# Reading a nanobody interface with a BrnT family toxin

The target is a bacterial toxin of the BrnT family, and the binder is a 113-residue nanobody.

Target sequence: MRFEWDERKAAVNERKHEVSFHEATTVFSDPLSATISDPLHSGPGEERSVTMGLSARGNLLVVVHLDWDEVIRIISARRASRRERVSYEKAIEK

Starting nanobody: EVQLVESGGGVVQPGGSLRLSCVASRIISRIYTMAWYRQTPGNQRDWLATITINGITYYADSVKGRFTVSRDNAKNTVYLQMNSLRPEDTALYYCRDSVRDYWGQGTLVTVSS

Co-folded model of the target and the binder:
């Protein structure tokens, strides 16, 4: 699994959300992460997904990405809201 | 209400060792992903180590090889074993429940020559 992104977008995202895309990649190693498709923002060959999971630093992140073969393109990353965190907690306590 | 309690801090000489404990109590029925941080006055909290529910560990470069995080699920406790301590490790050390976003009060570690 490989990761890619636009460096300009990564810098903007880090300034806005205080989350690096390097940290965001670690969310995909969280065995308890959850991924949903975003068909409203997806097109042919450009299926967007949203993954919520814990980063290696223990931050709960929401990562928007595109997937191609073995490559994940990171579009944005931010910390989860309180409501999202509650949802994550409930899912893993089942 | 107190949900996480750190302990084990103290004064040690450079090269010494300490073992910190973080005990989860009250509302926390079991621990999931837990992390350790430290903070010096006037600075943000620095991430040190994470241990996942499956026992996978991650470390910041500054402590890799010197610090070891571990867990004892039966005791709802996470440990940070700190070896080869340096004066720059002097800080207030916190544990965090990364799932619920709970923080302990911190335990002070002083490394003085």
């Amino acid at each position: 699994m490989r990761f890619e992104w636009d460096e300009r977008k990564a810098a903007v995202n880090e300034r806005k959300h205080e989350v690096s895309f390097h940290e965001a990649t670690t969310v995909f190693s969280d065995p308890l992460s959850a991924t949903i498709s975003d068909p409203l923002h997806s097109g042919p060959g450009e299926e967007r997904s949203v993954t919520m999971g814990l980063s290696a630093r223990g931050n709960l992140l929401v990562v928007v990405h595109l997937d191609w073969d073995e490559v994940i393109r990171i579009i944005s990353a931010r910390r989860a809201s309180r409501r999202e965190r509650v949802s994550y907690e409930k899912a893993i306590e089942k | 209400e107190v949900q996480l309690v750190e302990s084990g801090g103290g004064v040690v000489q450079p090269g010494g060792s300490l073992r910190l404990s973080c005990v989860a109590s009250r509302i926390i029925s079991r621990i999931y992903t837990m992390a350790w941080y430290r903070q010096t006055p006037g600075n943000q909290r620095d991430w040190l180590a994470t241990i996942t529910i499956n026992g996978i560990t991650y470390y910041a470069d500054s402590v890799k090889g010197r610090f070891t995080v571990s867990r004892d699920n039966a005791k709802n406790t996470v440990y940070l074993q700190m070896n080869s301590l340096r004066p720059e490790d002097t800080a207030l050390y916190y544990c965090r429940d990364s799932v619920r976003d709970y923080w302990g009060q911190g335990t002070l570690v002083t490394v003085s020559s």

The site includes a strand and loop running from target Leu54 to Gly58, a patch around target Pro31, and a helical face from target Arg85 to Glu93. Numbering is sequential along each chain and follows no antibody scheme.

The structures and binding effects described here may be plausible, but all are computed rather than measured. Each candidate carries one nanobody mutation and is compared with the parent sequence, the best design up to that point.

## CDR3 near target Arg85

Up, down or flat: how does p.Arg96Phe affect predicted binding?

Result: Down, sharply. Binder Arg96 hydrogen-bonds to the target's Gly58 backbone and Asn59, despite lying near the positive charges of target Arg79 and Arg85. Phenylalanine finds no lasting contact, and the nanobody docks differently. The hydrogen bonds apparently outweigh any repulsion.

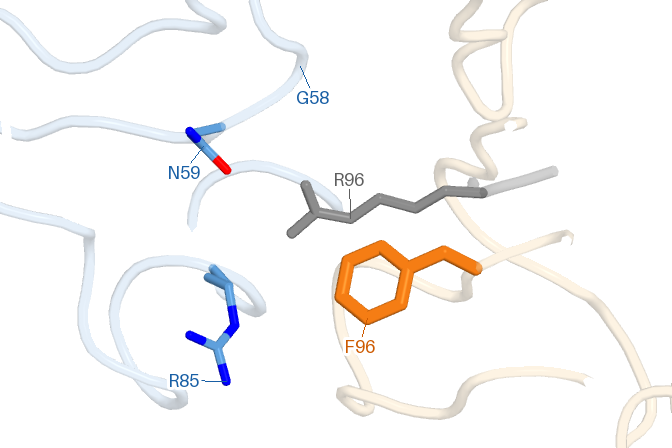
The p.Arg96Phe mutation, with the old side chain in gray, the new one in orange, and target Gly58, Asn59 and Arg85 in blue. Here and below, any dashes link polar atoms that lie close in one sampled model; the discussion ignores those that don't recur across predictions.

Relative to the parent sequence, is p.Asp101Thr predicted to give a tighter or a looser binder?

Result: Much looser. Binder Asp101 rests against target Arg85, whereas with threonine the nanobody cannot be placed reliably. Either the lost charge or threonine's branched shape could be responsible.

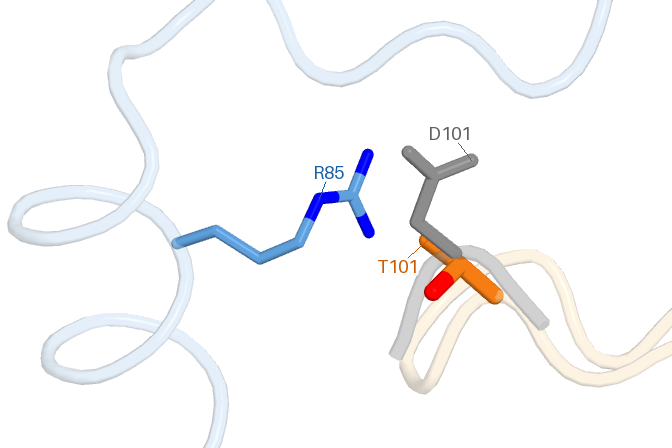
The p.Asp101Thr mutation beside target Arg85.

Does p.Asp101Glu improve predicted binding, or is it a liability?

Result: It's a serious liability. Glutamate keeps the negative charge that aspartate presents to target Arg85, yet no dependable complex emerges. Charge alone seems insufficient, and the extra methylene may spoil the fit.

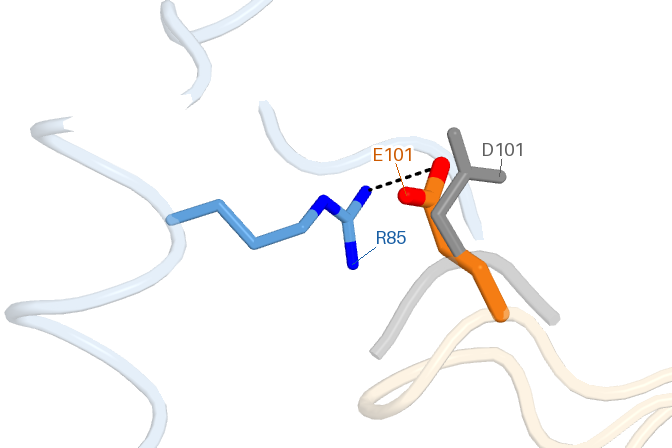
The p.Asp101Glu mutation beside target Arg85.

## CDR2 against target Pro31 and Ala56

How does p.Asn54Ile alter the way the modelled binder recognises the target?

Result: Recognition is essentially unchanged. Binder Asn54 only grazes target Pro31, while isoleucine settles against it. The added nonpolar contact brings no evident benefit, so asparagine stays.

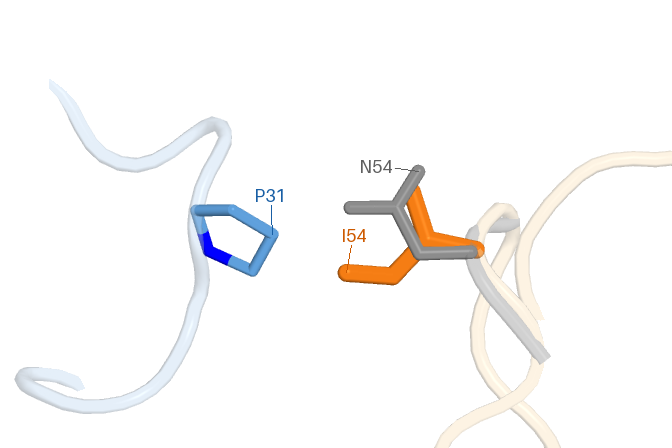
The p.Asn54Ile mutation with target Pro31.

Would p.Tyr58Gln make a stronger or a weaker candidate for binding the target?

Result: Weaker, the prediction suggests. Both tyrosine and glutamine lie against target Ala56, so the contacts alone do not explain the decline. The broad aromatic ring may cover this surface better.

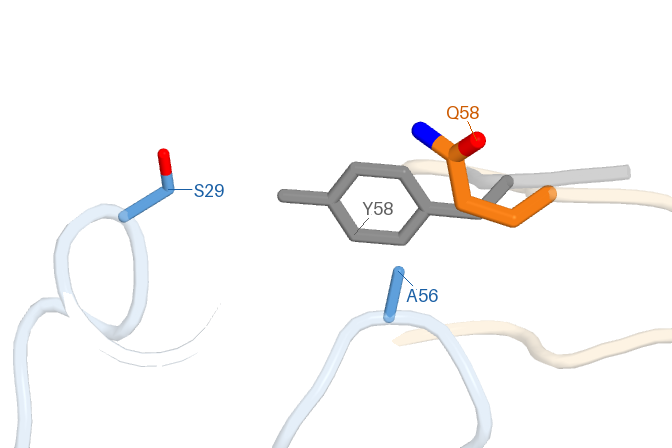
The p.Tyr58Gln mutation with target Ser29 and Ala56.

## Between the target's helix and central loop

Does predicted binding go up, go down or stay flat with p.Asp101Asn?

Result: Flat. Asparagine leans on target Arg85 as aspartate does. It is uncharged but similar in shape, so, given the threonine and glutamate results, geometry seems to matter more here than charge. The parent sequence keeps aspartate.

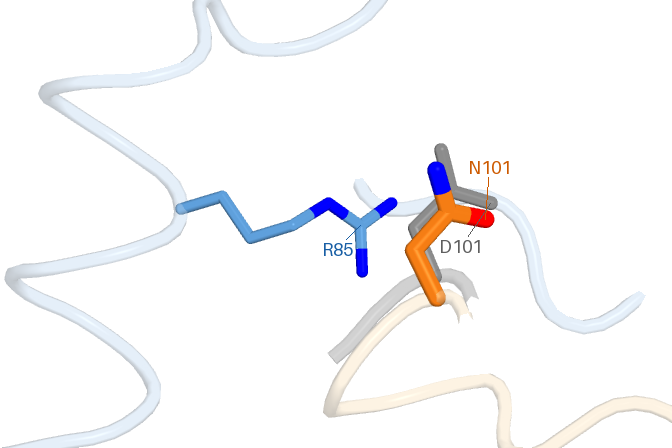
The p.Asp101Asn mutation beside target Arg85.

Is the p.Tyr58Leu variant expected to bind more tightly or more loosely than the parent sequence?

Result: Far more loosely. With leucine replacing the ring that meets target Ala56, the model finds no convincing arrangement. Tyrosine and glutamine both offer a flat group and a polar tip, which may explain why leucine fares worst.

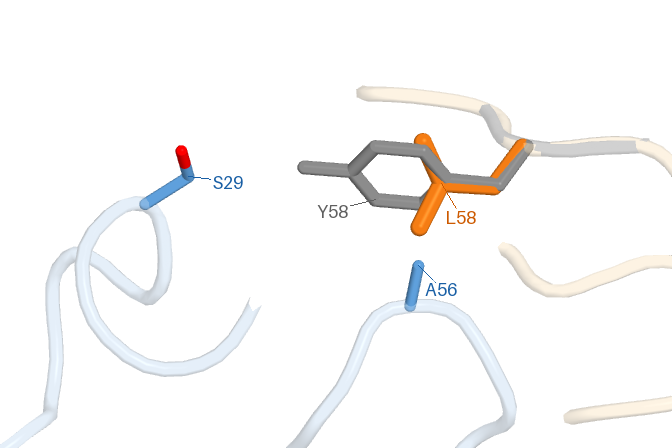
The p.Tyr58Leu variant laid onto the parent's pose, with target Ser29 and Ala56.

Is p.Val99Asp an improvement or a liability for predicted binding?

Result: It's a major liability. Binder Val99 nestles against target Tyr88, Glu89 and Ile92 while its backbone hydrogen-bonds to target Arg85. The aspartate variant has no trustworthy placement. A carboxylate probably suits neither the hydrophobic neighbours nor the nearby glutamate.

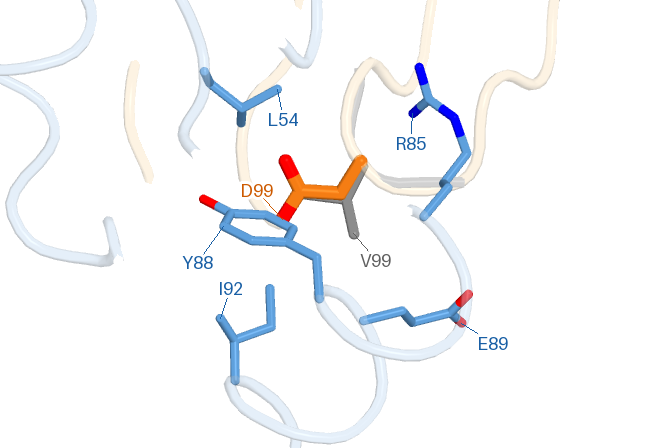
The p.Val99Asp variant laid onto the parent's pose, with target Leu54, Arg85, Tyr88, Glu89 and Ile92.

## CDR3 beside target Gly58

How does p.Ser98Asp change predicted recognition of the target?

Result: Recognition worsens greatly. Binder Ser98 touches target Gly58 and hydrogen-bonds to its backbone. With aspartate the nanobody sits differently, and this residue keeps only the bond from its own backbone to target Arg85. A plausible reason is that a carboxylate cannot donate a hydrogen bond as a hydroxyl can.

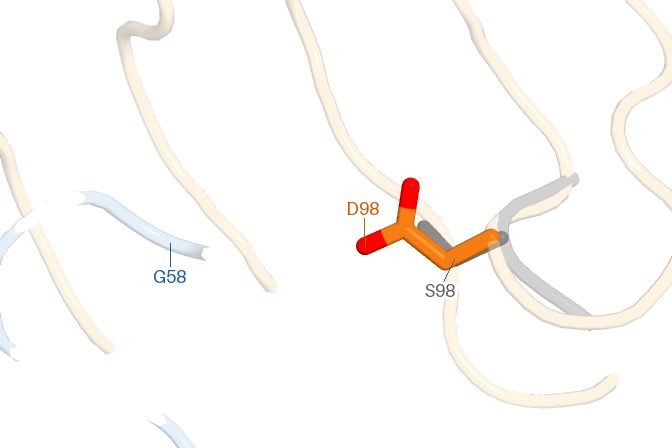
The p.Ser98Asp mutation near target Gly58, with the old binder laid onto the new pose.

Would the p.Ser98Asn candidate be a stronger or a weaker binder?

Result: Stronger, by prediction. Asparagine preserves the hydrogen bonds to target Gly58 and Arg85 and also reaches target Leu54, although binder Arg96 loses its bond to target Asn59. A neutral donor with more reach seems to suit this arrangement. This candidate becomes the parent sequence.

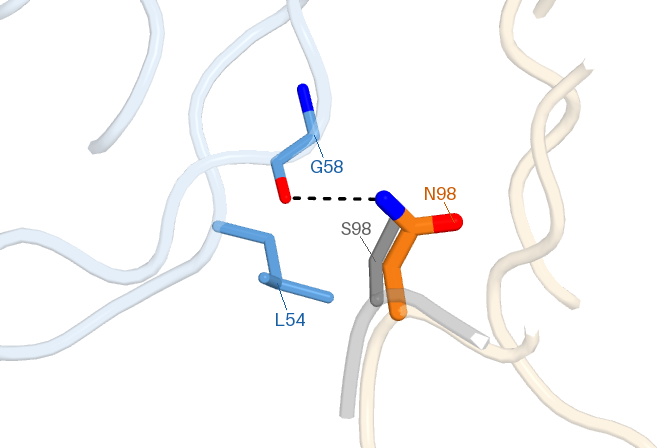
The p.Ser98Asn mutation with target Leu54 and Gly58.

## CDR2 along the target's strand and loops

Up, down or flat: what does p.Thr52Tyr do to predicted binding?

Result: Up. Binder Thr52 has no persistent contact. Tyrosine lies against target Ser29, Asp30, Pro31 and Leu54, with hydrogen bonds to the target backbone at Thr26, Leu54, Ser55 and Ala56. The ring probably fills vacant space while carrying its hydroxyl to the main chain.

Elsewhere, binder Trp47 gains a hydrogen bond to the target's Ala56 backbone, and binder Thr50 and Ile53 gain packing against target Ala56 and Pro31, respectively. Binder Asn98 loses its bond to target Gly58, and binder Asp101 no longer rests on target Arg85. The parent sequence now carries both p.Ser98Asn and p.Thr52Tyr.

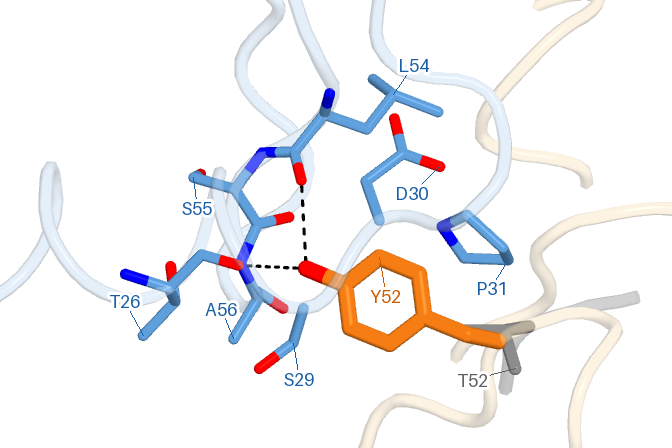
The p.Thr52Tyr mutation with target Thr26, Ser29, Asp30, Pro31, Leu54, Ser55 and Ala56.

Relative to this parent sequence, is p.Tyr52Lys predicted to make binding tighter or looser?

Result: Much looser. Without tyrosine's network around target Pro31 and Leu54, the nanobody's position becomes uncertain. Lysine is long and can donate hydrogen bonds, but a flexible, charged chain is apparently a poor substitute for the ring.

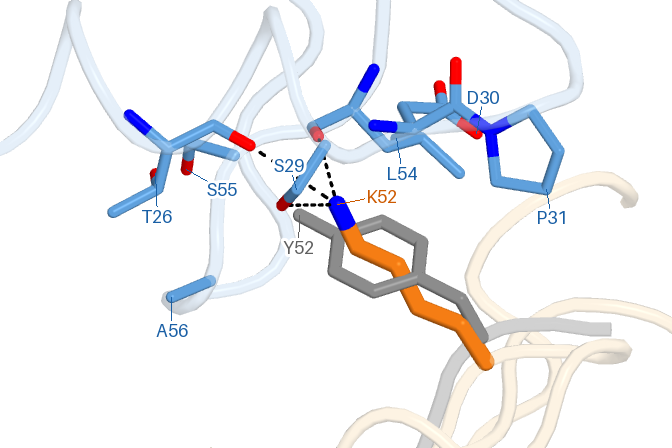
The p.Tyr52Lys mutation with target Thr26, Ser29 to Pro31, and Leu54 to Ala56.

Does p.Asn54Tyr help predicted binding, or is it a liability?

Result: It's a liability. In this parent sequence, binder Asn54 already sits against target Pro31, and tyrosine does the same. The contacts offer no explanation, though extra bulk may be awkward here.

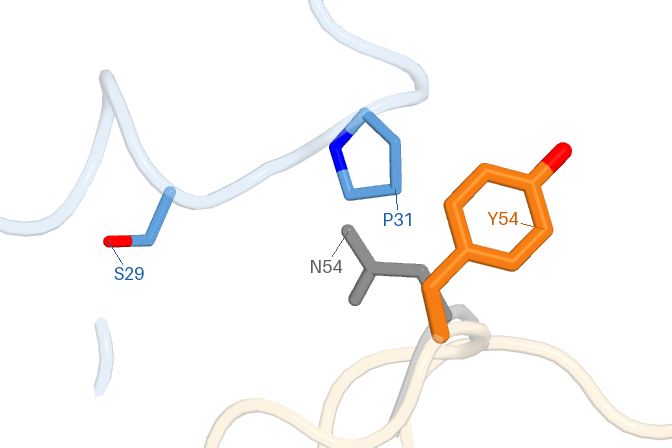
The p.Asn54Tyr mutation with target Ser29 and Pro31.

How does p.Thr50Arg alter recognition in the modelled complex?

Result: Recognition worsens greatly. Binder Thr50 touches target Ala56 and hydrogen-bonds to its backbone. Arginine instead meets target Leu54 and bonds to the target's Ser55 backbone, and the nanobody shifts.

Binder Arg30 gains a salt bridge to target Glu93, and binder Tyr32 and Thr33 pick up contacts with target Glu89. However, binder Tyr32 leaves target Leu32 and Ile92, and binder Trp47 loses its bond to target Ala56. Arginine is probably too long for the original fit, and the new contacts do not compensate.

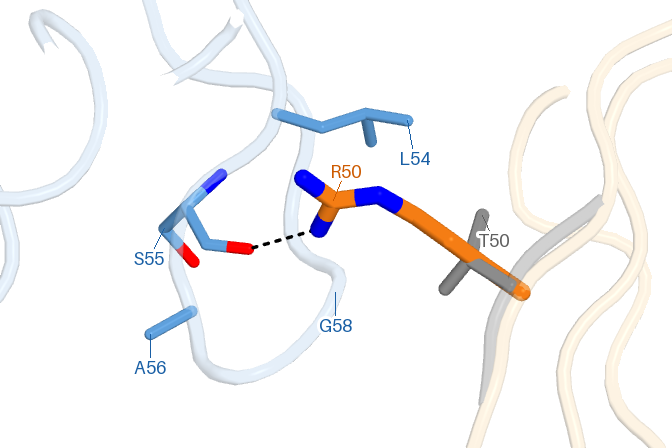
The p.Thr50Arg mutation with target Leu54, Ser55, Ala56 and Gly58, the old binder laid onto the new pose.

## Contacts with target Arg85 and Pro31

Would the reversion p.Asn98Ser give a stronger or a weaker candidate?

Result: Neither; predicted binding seems equivalent. With binder Tyr52 present, either residue contacts the target only through a bond from its own backbone to Arg85. Asparagine's earlier advantage thus appears to depend on its surroundings. The parent sequence retains it.

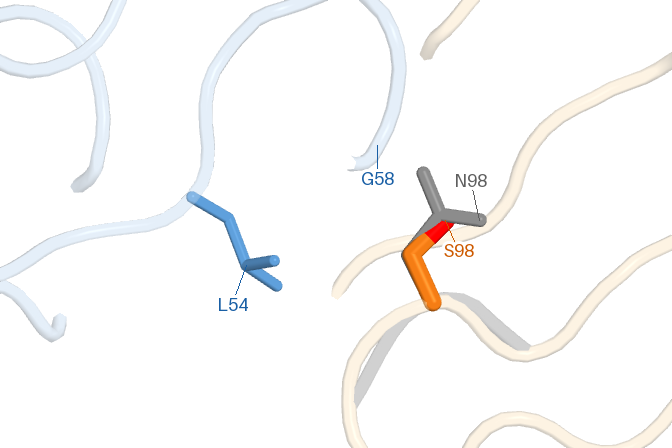
The p.Asn98Ser mutation with target Leu54 and Gly58.

Is predicted binding up, down or flat with p.Asn54Leu?

Result: Down. Leucine keeps asparagine's contact with target Pro31, but binder Val99 loses its packing against target Tyr88, perhaps through a subtle change in seating. Isoleucine's neutral result comes from an earlier parent sequence, so either shape or context could separate the two isomers.

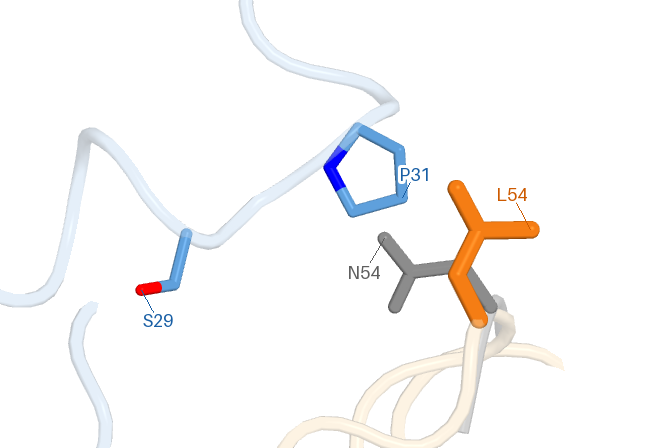
The p.Asn54Leu mutation with target Ser29 and Pro31.

## The whole interface

The best design combines p.Thr52Tyr and p.Ser98Asn. It is predicted to bind far better than the starting nanobody, and its interface is modelled with confidence.

Final nanobody: EVQLVESGGGVVQPGGSLRLSCVASRIISRIYTMAWYRQTPGNQRDWLATIYINGITYYADSVKGRFTVSRDNAKNTVYLQMNSLRPEDTALYYCRDNVRDYWGQGTLVTVSS

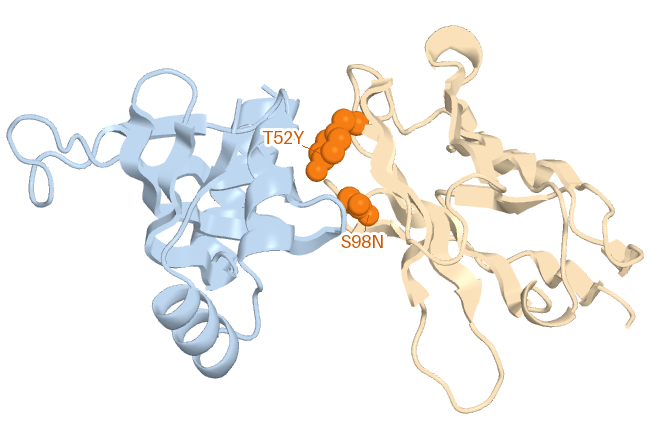
The final complex, with the target in pale blue, the binder in pale orange, and the mutated binder side chains Tyr52 and Asn98 as orange spheres.

The predictions favor a binder that hydrogen-bonds to the target backbone from Leu54 to Gly58 and packs against the surfaces beside it. In CDR2, that means compact Thr50, an aromatic ring with a hydroxyl at position 52, and Tyr58, which in the final model touches target Thr26, Ser29 and Ala56 and hydrogen-bonds to that serine. The binder's framework adds bonds to the target backbone through Tyr37 and Trp47, while Tyr32 and Thr33 in CDR1 cover hydrophobic target residues.

In CDR3, the predictions favor Arg96 for its bond to target Gly58, neutral asparagine or serine at 98, hydrophobic Val99 against target Tyr88 and Ile92, and aspartate or asparagine at 101. Binder Arg100, though never varied, supplies a salt bridge to target Glu93.

On the binder, the predictions argue against aspartate at 98 or 99, long positive side chains at 50 or 52, tyrosine or leucine at 54, glutamine or leucine at 58, phenylalanine at 96, and threonine or glutamate at 101.